# Reading the PrtN Surface, One Swap at a Time

A single tryptophan stands out on this target. It is the only one in the whole chain, and it shares its neighborhood with a tyrosine and a pair of arginines. Close by runs a greasy helical stretch of phenylalanine, leucines and methionine, with an aspartate supplying negative charge. A binder here has to satisfy oily, aromatic and charged surfaces at once.

The target is the pyocin activator protein PrtN, which switches on pyocin genes in Pseudomonas aeruginosa. The binder is a small helical protein of 89 residues. All the structures and outcomes below come from computation; none was measured in a lab.

Target sequence, PrtN: MNTAFLLMAQYNGAAVVPLEKVCADYFSHLTPAKLSQKATAGEIDLPIVRIETSQKAARGVHLQDLAAWIDARRAAAQKENDQLQGRR

Starting binder sequence: SNSLFYIMAVVERLAELVGEMAKKDPEGVKKVVELMEKTDSVEEVLKEASKIFPEHAKELEKIKEAYKDPQKFLRVLYNLSKHILAQLQ

Here is the predicted structure of the unmutated complex.
């Protein structure tokens, strides 16, 4: 089962998920403002999009970008675990 | 394990379980989907699903308990079931 499929089920097929929902589900230790700040600063590799061209427009995360971030974090966690256990 | 992936692990487990159910008895899953189109009651849906798939009843309850909002569990179950049934046709 791929990550994008699971996210589509979680978010009712939305192509762009509101930033507040992403934050509550996957970044519960941050506020949406802090998540956006870290993403903009490059500390979190998660592109933030505006639903409209206005700077006041609601912000979101493209579902495929969230899937890629999740997959990258899973891969990084597996690599760290393998190194701690002495595997190559 | 990695707690950042808890919610994704829960959704993935539910998807695997629905996949097993649909492979064994797709008409049974269709009945559960039809029920979810008629009611918002998580208890009614779990009762019917457990009746049709008694071998999965305990795990379905465990997955439902992982959700703080039972209505979110029901929505995800519905979306997964509809999608998985569509792939079998």
């Amino acid at each position: 089962m791929n990550t994008a499929f699971l996210l589509m089920a979680q978010y009712n097929g939305a192509a762009v998920v509101p930033l507040e929902k992403v934050c509550a589900d996957y970044f519960s230790h941050l506020t949406p403002a802090k998540l956006s700040q870290k993403a903009t600063a490059g500390e979190i590799d998660l592109p933030i999009v505006r639903i409209e061209t206005s700077q006041k427009a609601a912000r979101g995360v493209h579902l495929q970008d969230l899937a890629a971030w999740i997959d990258a974090r899973r891969a990084a966690a597996q690599k760290e675990n393998d190194q701690l256990q002495g595997r190559r | 394990s990695n707690s950042l992936f808890y919610i994704m692990a829960v959704v993935e487990r539910l998807a695997e379980l629905v996949g097993e159910m649909a492979k064994k008895d797709p008409e049974g899953v269709k009945k559960v989907v039809e029920l979810m189109e008629k009611t918002d009651s998580v208890e009614e849906v779990l009762k019917e699903a457990s009746k049709i798939f008694p071998e999965h009843a305990k795990e379905l309850e465990k997955i439902k308990e992982a959700y703080k909002d039972p209505q979110k569990f029901l929505r995800v179950l519905y979306n997964l079931s509809k999608h998985i049934l569509a792939q079998l046709q």

The tryptophan is Trp69, its neighbors are Tyr26, Arg73 and Arg74, the greasy stretch runs from Phe5 to Ala9, and the aspartate is Asp25. The starting binder has no reliable modelled placement on this surface, so its contacts can't be described. Each mutant is compared with the running best, which at first is the starting binder.

## Trial 1: Lysine 72 to leucine

Position 72 lies on the binder's fifth helix. The swap trades a long, positively charged side chain for a neutral, oily one. What the lysine touches is unknown, because the starting binder's placement is uncertain.

Imagine a binder that differs from the running best only by lysine 72 to leucine. How would its affinity for the target compare?

Result: Lower, by prediction. The running best stays as it was. The mutant has no trustworthy placement either, so contacts can't explain the drop. Losing a positive charge is one possible factor, since the target carries an acidic residue in this region.

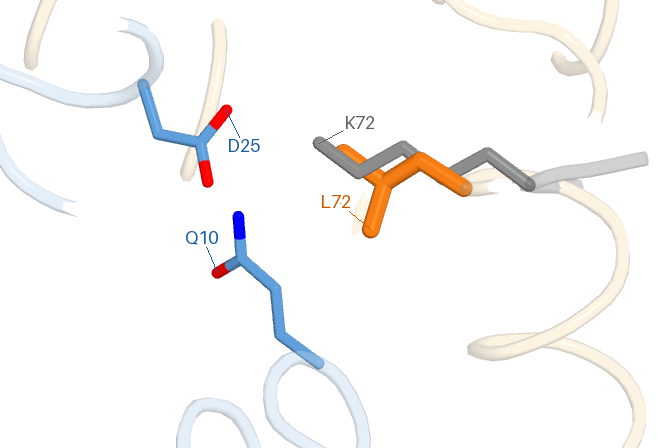
Binder lysine 72 (gray) swapped to leucine (orange), with the target's Gln10 and Asp25 in blue. Throughout, dashed lines are the polar contacts of just the one model drawn; the text follows the consensus of the predictions, so the two can differ.

## Trial 2: Valine 11 to leucine, lysine 72 to arginine

This mutant has two swaps. Valine 11, on the first helix, becomes the slightly larger leucine. Lysine 72 becomes arginine, which keeps the positive charge. Neither old residue has a contact that can be stated with confidence.

Hypothetically, would valine 11 to leucine plus lysine 72 to arginine make this binder worse at binding the target, or better?

Result: Better, and by a large predicted margin. Both swaps carry forward into a new running best. The modelled complex is now clear enough to read: leucine 11 rests against the target's Leu6 and Gln10, and arginine 72 forms a salt bridge with Asp25. Oily contact and paired charges probably both suit the site, but the swaps came together, so neither can claim the gain.

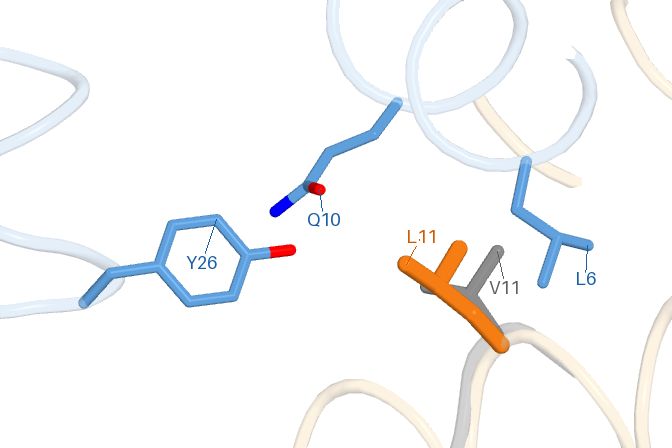
Binder valine 11 (gray) swapped to leucine (orange), beside the target's Leu6, Gln10 and Tyr26 in blue.

## Trial 3: Leucine 4 to phenylalanine, phenylalanine 5 to glycine

Both positions are near the start of the first helix. Leucine 4 sits against the target's Tyr26, Trp69 and Ile70. Phenylalanine 5 covers Arg73, Arg74 and Ala77. The swaps put an aromatic ring at position 4 and remove the side chain at position 5.

In what direction, if any, would this pair of swaps move binding to the target?

Result: In no clear direction; predicted binding is about the same, and the running best is kept. Phenylalanine 4 touches Tyr26 and Arg73, while glycine 5 has no lasting contact with the target. The new ring may partly make up for the missing one, though the pair can't show whether two effects cancel or both are small.

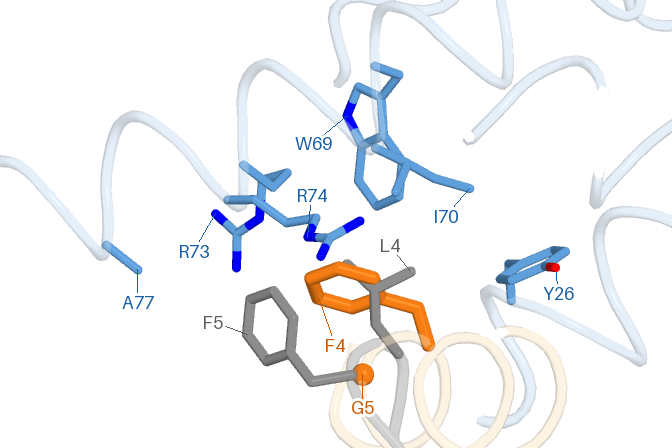
Binder leucine 4 to phenylalanine and phenylalanine 5 to glycine (old gray, new orange), near the target's Tyr26, Trp69, Ile70, Arg73, Arg74 and Ala77 in blue.

## Trial 4: Leucine 80 to isoleucine

Leucine 80, on the fifth helix, lies against the target's Phe5 and Ala9. Isoleucine has the same atoms in a different branching pattern, so size and oiliness barely change.

Picture the running best with only leucine 80 changed to isoleucine. How would its affinity compare?

Result: Comparable, with roughly unchanged predicted affinity. The running best stays. Isoleucine 80 touches the same two residues, Phe5 and Ala9. The likely reason is simple: this patch gets an oily side chain of the same size either way.

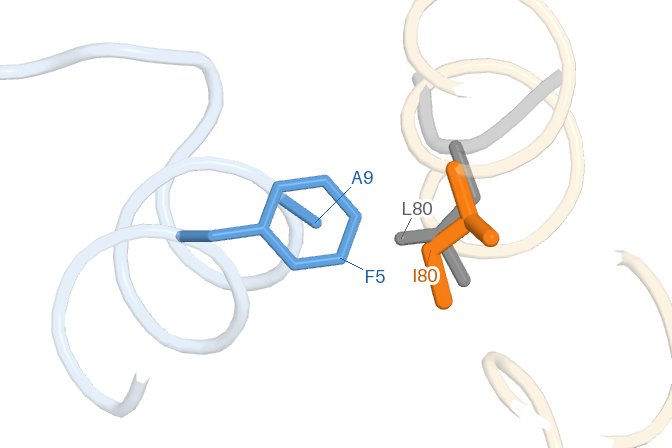
Binder leucine 80 (gray) swapped to isoleucine (orange), against the target's Phe5 and Ala9 in blue.

## Trial 5: Alanine 15 to tyrosine, isoleucine 84 to phenylalanine

Alanine 15, on the first helix, is a small residue resting on the target's Met1. Isoleucine 84, on the fifth helix, has only a marginal contact with Phe5. Both swaps bring in large aromatic side chains.

Would alanine 15 to tyrosine together with isoleucine 84 to phenylalanine make the binder better at binding, or worse?

Result: Worse, according to the prediction, so neither swap is kept. Tyrosine 15 actually gains neighbors, reaching Phe5 and Leu6 as well as Met1. Phenylalanine 84 has no steady contact, and the binder's glutamate 12 shifts from Leu6 to Met1. The added bulk may disturb the surrounding fit, but the two swaps can't be separated.

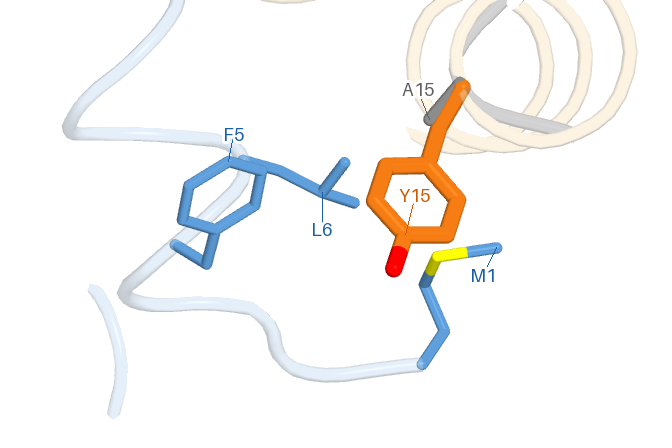
Binder alanine 15 (gray) swapped to tyrosine (orange), near the target's Met1, Phe5 and Leu6 in blue.

## Trial 6: Phenylalanine 5 to leucine, arginine 72 to glutamine

In the running best, phenylalanine 5 covers the target's Arg73, Arg74 and Ala77, and arginine 72 holds its salt bridge with Asp25. One swap replaces an aromatic ring with a smaller oily group. The other replaces a charged side chain with a neutral polar one.

Which way, if either, would these two swaps push binding?

Result: Downward, in the computed comparison. The running best is unchanged. Neither leucine 5 nor glutamine 72 keeps a steady contact with the target. Losing the charge pairing with Asp25 is a plausible cause, but the lost ring contact is equally open to blame here.

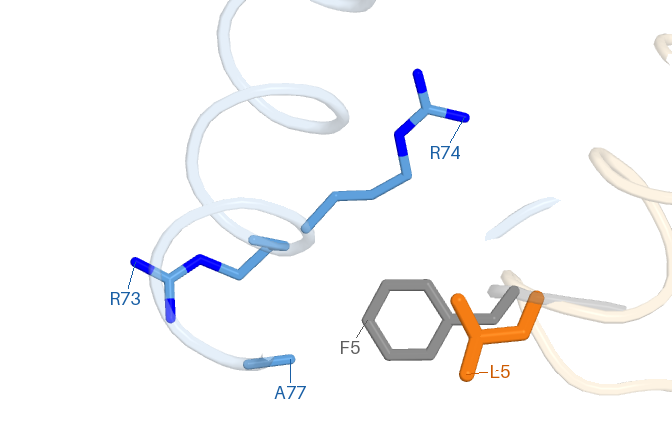
Binder phenylalanine 5 (gray) swapped to leucine (orange), near the target's Arg73, Arg74 and Ala77 in blue.

## Trial 7: Histidine 56 to aspartate, arginine 72 to lysine

Histidine 56, on the fourth helix, has no steady contact with the target. Arginine 72 pairs with Asp25. The first swap introduces a negative charge away from the contacts, and the second exchanges one positive side chain for another.

Suppose the running best took on both swaps. How would its affinity for the target compare?

Result: Lower, as predicted, and both swaps are dropped. Lysine 72 still forms the salt bridge with Asp25, and aspartate 56 touches the target no more than histidine did. The contacts therefore don't explain the loss, and the pair leaves its source unsettled.

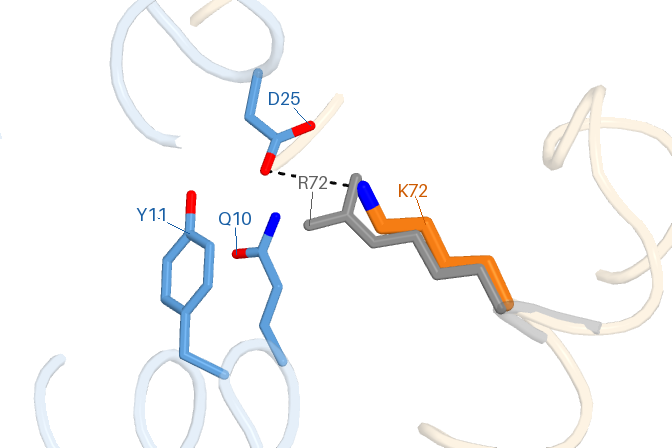
Binder arginine 72 (gray) swapped to lysine (orange), with the target's Gln10, Tyr11 and Asp25 in blue.

## Trial 8: Arginine 72 to glutamine

Here the glutamine swap stands alone. Arginine 72 starts out in its salt bridge with the target's Asp25, and glutamine is polar but uncharged.

Would arginine 72 to glutamine, by itself, make this binder worse or better at binding?

Result: Worse, the model predicts, and arginine 72 remains in the running best. Glutamine 72 has only a marginal contact with Gln10, and the salt bridge is gone. With nothing else changed, the drop belongs to this swap. The missing positive charge opposite Asp25 is the likely reason.

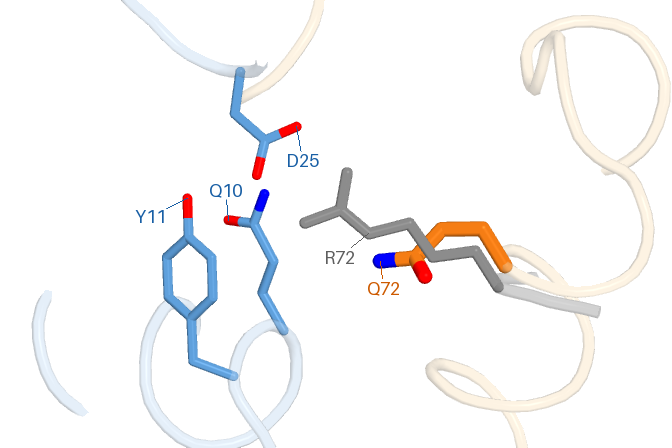
Binder arginine 72 (gray) swapped to glutamine (orange), with the target's Gln10, Tyr11 and Asp25 in blue.

## Trial 9: Leucine 11 to glutamine, leucine 80 to alanine

Leucine 11 rests against the target's Leu6 and Gln10, and leucine 80 against Phe5 and Ala9. One swap makes an oily side chain polar. The other trims an oily side chain down to a stub.

In what direction would these swaps shift binding, if they shift it at all?

Result: Downward, with a large predicted loss. The running best stands. The mutant has no reliable placement, so no new contacts can be listed for either position. Both swaps remove oily surface facing a greasy part of the target, which probably weakens the fit, though their shares can't be told apart.

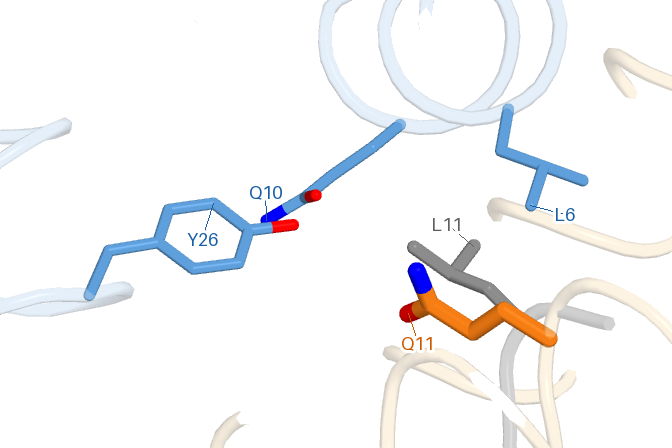
Binder leucine 11 (gray) swapped to glutamine (orange), near the target's Leu6, Gln10 and Tyr26 in blue.

## Trial 10: Leucine 4 to proline

Leucine 4 touches the target's Tyr26, Trp69 and Ile70 from near the start of the first helix. Proline is more compact and makes the chain more rigid.

Consider a binder identical to the running best except for proline at position 4. How would its affinity compare?

Result: Higher, by prediction, and proline 4 joins the running best. It keeps Tyr26 and Trp69 but gives up Ile70, while the binder's methionine 8 gains contact with Leu7. That exchange doesn't clearly account for the improvement. Proline's rigidity might help, but the contacts alone can't show it.

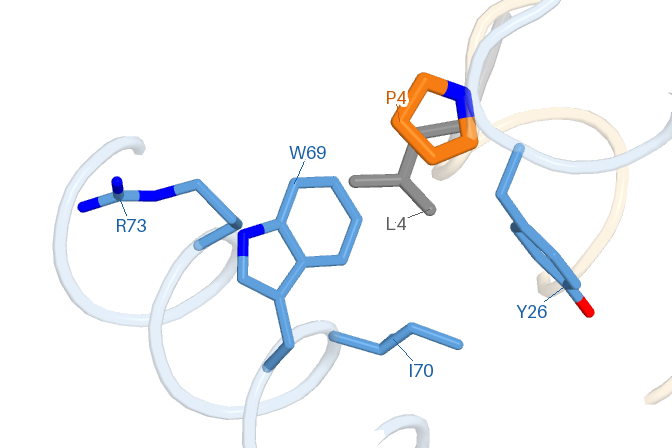
Binder leucine 4 (gray) swapped to proline (orange), near the target's Tyr26, Trp69, Ile70 and Arg73 in blue.

## Trial 11: Proline 4 to arginine, alanine 15 to phenylalanine

Proline 4 now sits against the target's Tyr26 and Trp69, and alanine 15 against Met1. The swaps place a long, charged side chain at the first position and a bulky aromatic one at the second.

Hypothetically, would this double mutant bind the target better, or worse?

Result: Worse, in the prediction, so proline 4 and alanine 15 stay. Arginine 4 keeps Trp69 but loses Tyr26. Phenylalanine 15 moves onto Phe5 and Leu6, leaving Met1 to glutamate 12. Replacing a compact contact with a charged chain may hurt, and so may the extra bulk at 15; the pair doesn't say which.

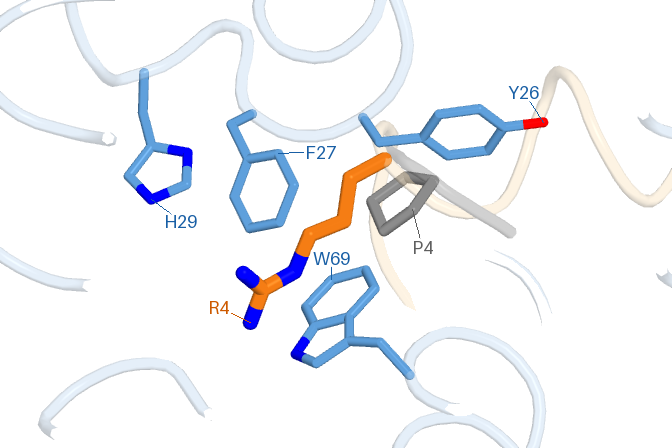
Binder proline 4 (gray) swapped to arginine (orange), near the target's Tyr26, Phe27, His29 and Trp69 in blue.

## Trial 12: Phenylalanine 5 to leucine

This swap is now made alone. Phenylalanine 5 covers the target's Arg73, Arg74 and Ala77, and leucine offers a smaller oily side chain without a ring.

Which way would phenylalanine 5 to leucine move binding, if at all?

Result: Downward, by the model's estimate, and phenylalanine 5 is retained. Leucine 5 still touches both arginines but loses Ala77. Its smaller size and missing ring may explain the drop. The near-neutral glycine mutant, which also changed position 4, is a caution against making this a firm rule.

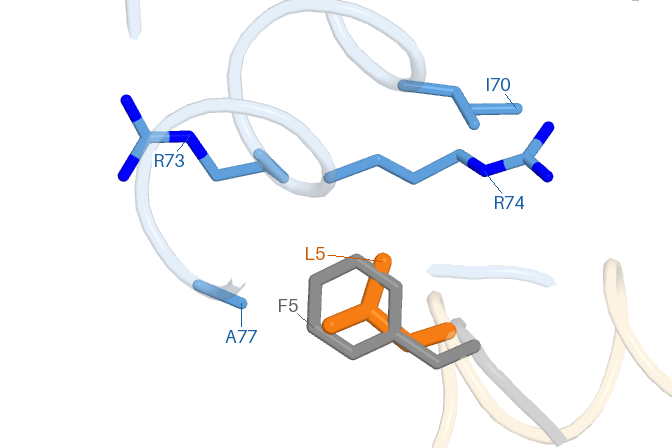
Binder phenylalanine 5 (gray) swapped to leucine (orange), near the target's Ile70, Arg73, Arg74 and Ala77 in blue.

## Trial 13: Isoleucine 7 to alanine, alanine 15 to asparagine

Isoleucine 7, on the first helix, lies against the target's Tyr26. Alanine 15 rests on Met1. The first swap shortens an oily side chain, and the second adds a polar one.

Give the running best both swaps and nothing else. How would its affinity compare?

Result: Lower, the prediction says, and neither swap carries forward. Alanine 7 still meets Tyr26, asparagine 15 turns up against Leu6 instead of Met1, and glutamate 12 gains Met1. Less oily surface at 7 and a polar group beside Leu6 are both reasonable suspects, but they can't be separated.

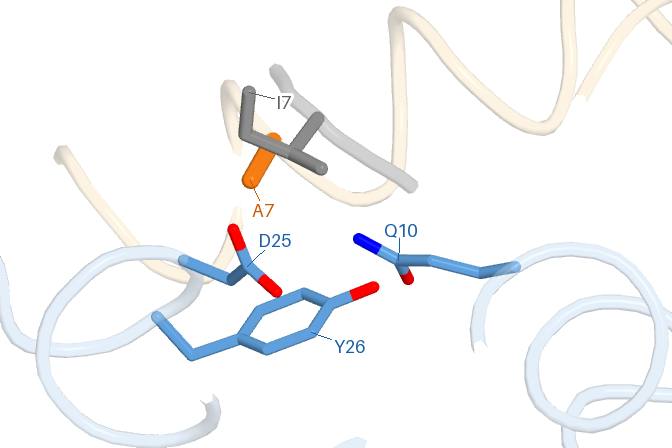
Binder isoleucine 7 (gray) swapped to alanine (orange), near the target's Gln10, Asp25 and Tyr26 in blue.

## Trial 14: Valine 76 to isoleucine, histidine 83 to methionine

Both positions are on the fifth helix. Valine 76 only grazes the target's Ala9 and Gln10, while histidine 83 lies against Phe5. Isoleucine is a little larger than valine, and methionine is oilier than histidine.

Would these two swaps leave the binder better or worse at holding the target?

Result: Better, as modelled, and both swaps enter the running best. Isoleucine 76 now sits firmly against Gln10. Methionine 83 covers Phe5 and Ala9, and the binder's glutamine 87 also reaches Phe5. More oily coverage of this patch probably helps, although the gain can't be divided between the swaps.

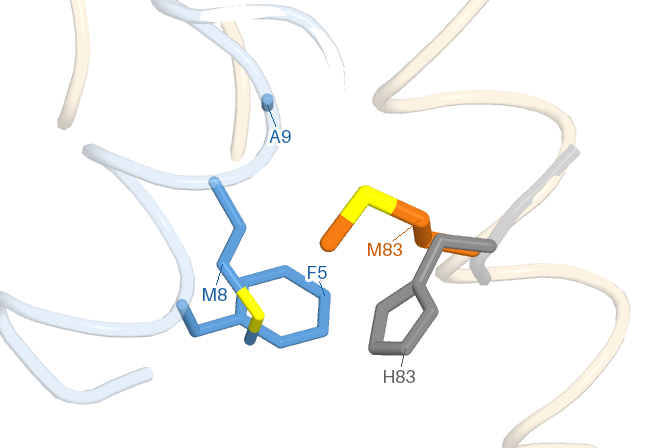
Binder histidine 83 (gray) swapped to methionine (orange), near the target's Phe5, Met8 and Ala9 in blue.

## Trial 15: Methionine 8 to isoleucine, leucine 11 to isoleucine

Methionine 8 touches the target's Leu6, Leu7 and Ile70, and leucine 11 touches Leu6 and Gln10. Both swaps keep the side chains oily but change their shape.

In which direction, if any, would the two isoleucines move binding?

Result: Neither up nor down; predicted binding stays about level, and the running best is kept. Isoleucine 8 trades Ile70 for Thr3 while holding Leu6 and Leu7. Isoleucine 11 keeps both of its neighbors. Preserved oily character is the likely reason so little changes.

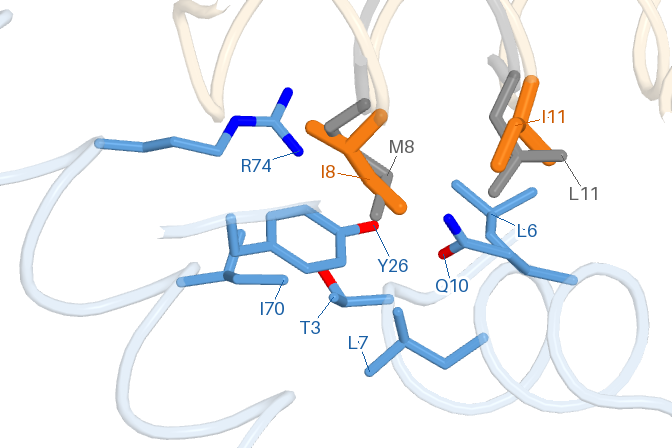
Binder methionine 8 and leucine 11 (gray) both swapped to isoleucine (orange), near the target's Thr3, Leu6, Leu7, Gln10, Tyr26, Ile70 and Arg74 in blue.

## Trial 16: Phenylalanine 5 to leucine, methionine 8 to isoleucine

Phenylalanine 5 covers the target's Arg73, Arg74 and Ala77, and methionine 8 covers Leu6, Leu7 and Ile70. Both swaps put a smaller oily side chain in place.

How would the affinity of this double mutant compare with that of the running best?

Result: Comparable, with no real predicted change, so the running best stays. Leucine 5 keeps the two arginines but not Ala77, and isoleucine 8 keeps Leu6 and Ile70 but not Leu7. The contacts don't explain why leucine 5 costs nothing here after lowering predicted binding on its own in an earlier background.

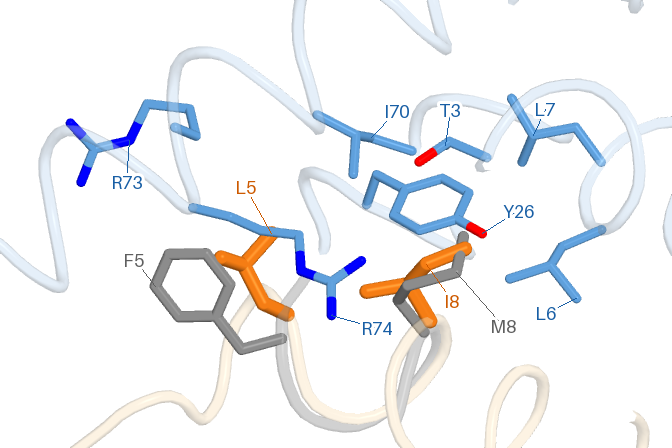
Binder phenylalanine 5 to leucine and methionine 8 to isoleucine (old gray, new orange), near the target's Thr3, Leu6, Leu7, Tyr26, Ile70, Arg73 and Arg74 in blue.

## Trial 17: Methionine 8 to isoleucine

Now position 8 changes alone. Methionine 8 rests on the target's Leu6, Leu7 and Ile70, and isoleucine is a branched, similarly oily replacement.

Would this single swap make the binder better, worse or neither?

Result: Neither, by prediction, and methionine 8 remains. Isoleucine 8 keeps Leu6 and Ile70, loses Leu7 and picks up Arg74. One oily side chain seems to serve about as well as the other.

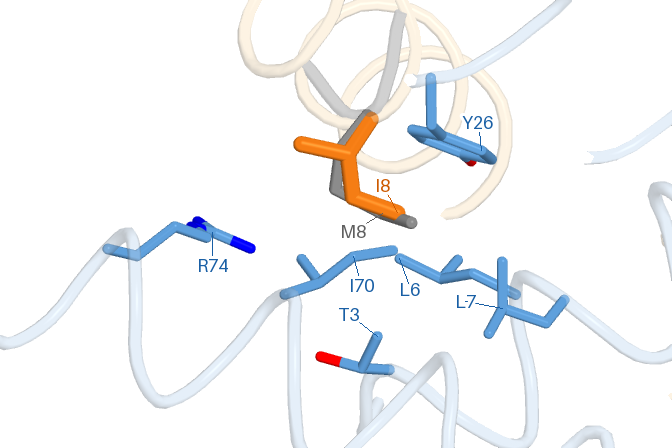
Binder methionine 8 (gray) swapped to isoleucine (orange), near the target's Thr3, Leu6, Leu7, Tyr26, Ile70 and Arg74 in blue.

## The overall best

The overall best is the mutant from trial 14. It carries proline 4, leucine 11, arginine 72, isoleucine 76 and methionine 83, and its predicted binding is far better than the starting binder's.

Final binder sequence: SNSPFYIMAVLERLAELVGEMAKKDPEGVKKVVELMEKTDSVEEVLKEASKIFPEHAKELEKIKEAYKDPQRFLRILYNLSKMILAQLQ

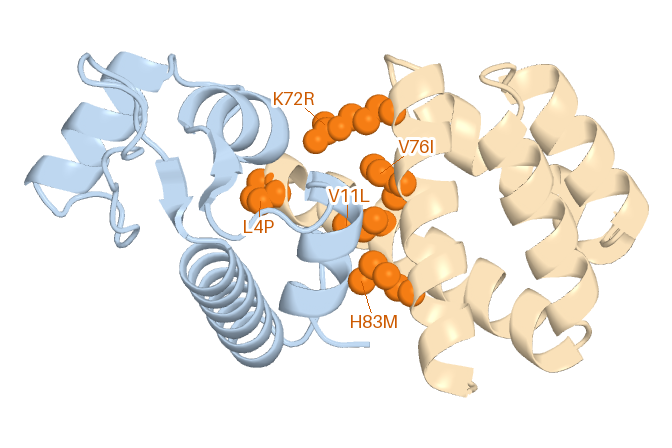
The whole modelled complex, with the target in pale blue, the binder in pale orange and the side chains that differ from the start as orange spheres.

## What this target wants from a binder

The predictions favor two helices working together. On the first, position 4 meets Tyr26 and Trp69, where proline outdoes leucine. Positions 8 and 11 want oily side chains against Leu6 and its neighbors: methionine and isoleucine are interchangeable at 8, and isoleucine at 11 did no harm when paired with isoleucine 8. Phenylalanine 5 suits the Arg73 and Arg74 patch, but only as a soft preference, since its replacements ranged from harmful to neutral.

On the fifth helix, position 72 wants a positive charge facing Asp25. Arginine is the safest choice; lysine keeps the salt bridge, but was tested against arginine only alongside another swap that may have caused the loss. Position 80 accepts leucine or isoleucine against the greasy patch. Isoleucine 76 and methionine 83 helped as a pair. Asparagine 79, never varied, uses its side chain to hydrogen-bond to the backbone of Ala9 and also hydrogen-bonds to Asn12.

What to avoid is clearest at position 72, where glutamine alone lowers predicted binding. Stripping oily surface from 11 and 80 together was severely damaging. Replacing the small alanine 15 with tyrosine, phenylalanine or asparagine went with a loss each time, but always beside another swap, so keeping it small is a sensible default, not a proven rule.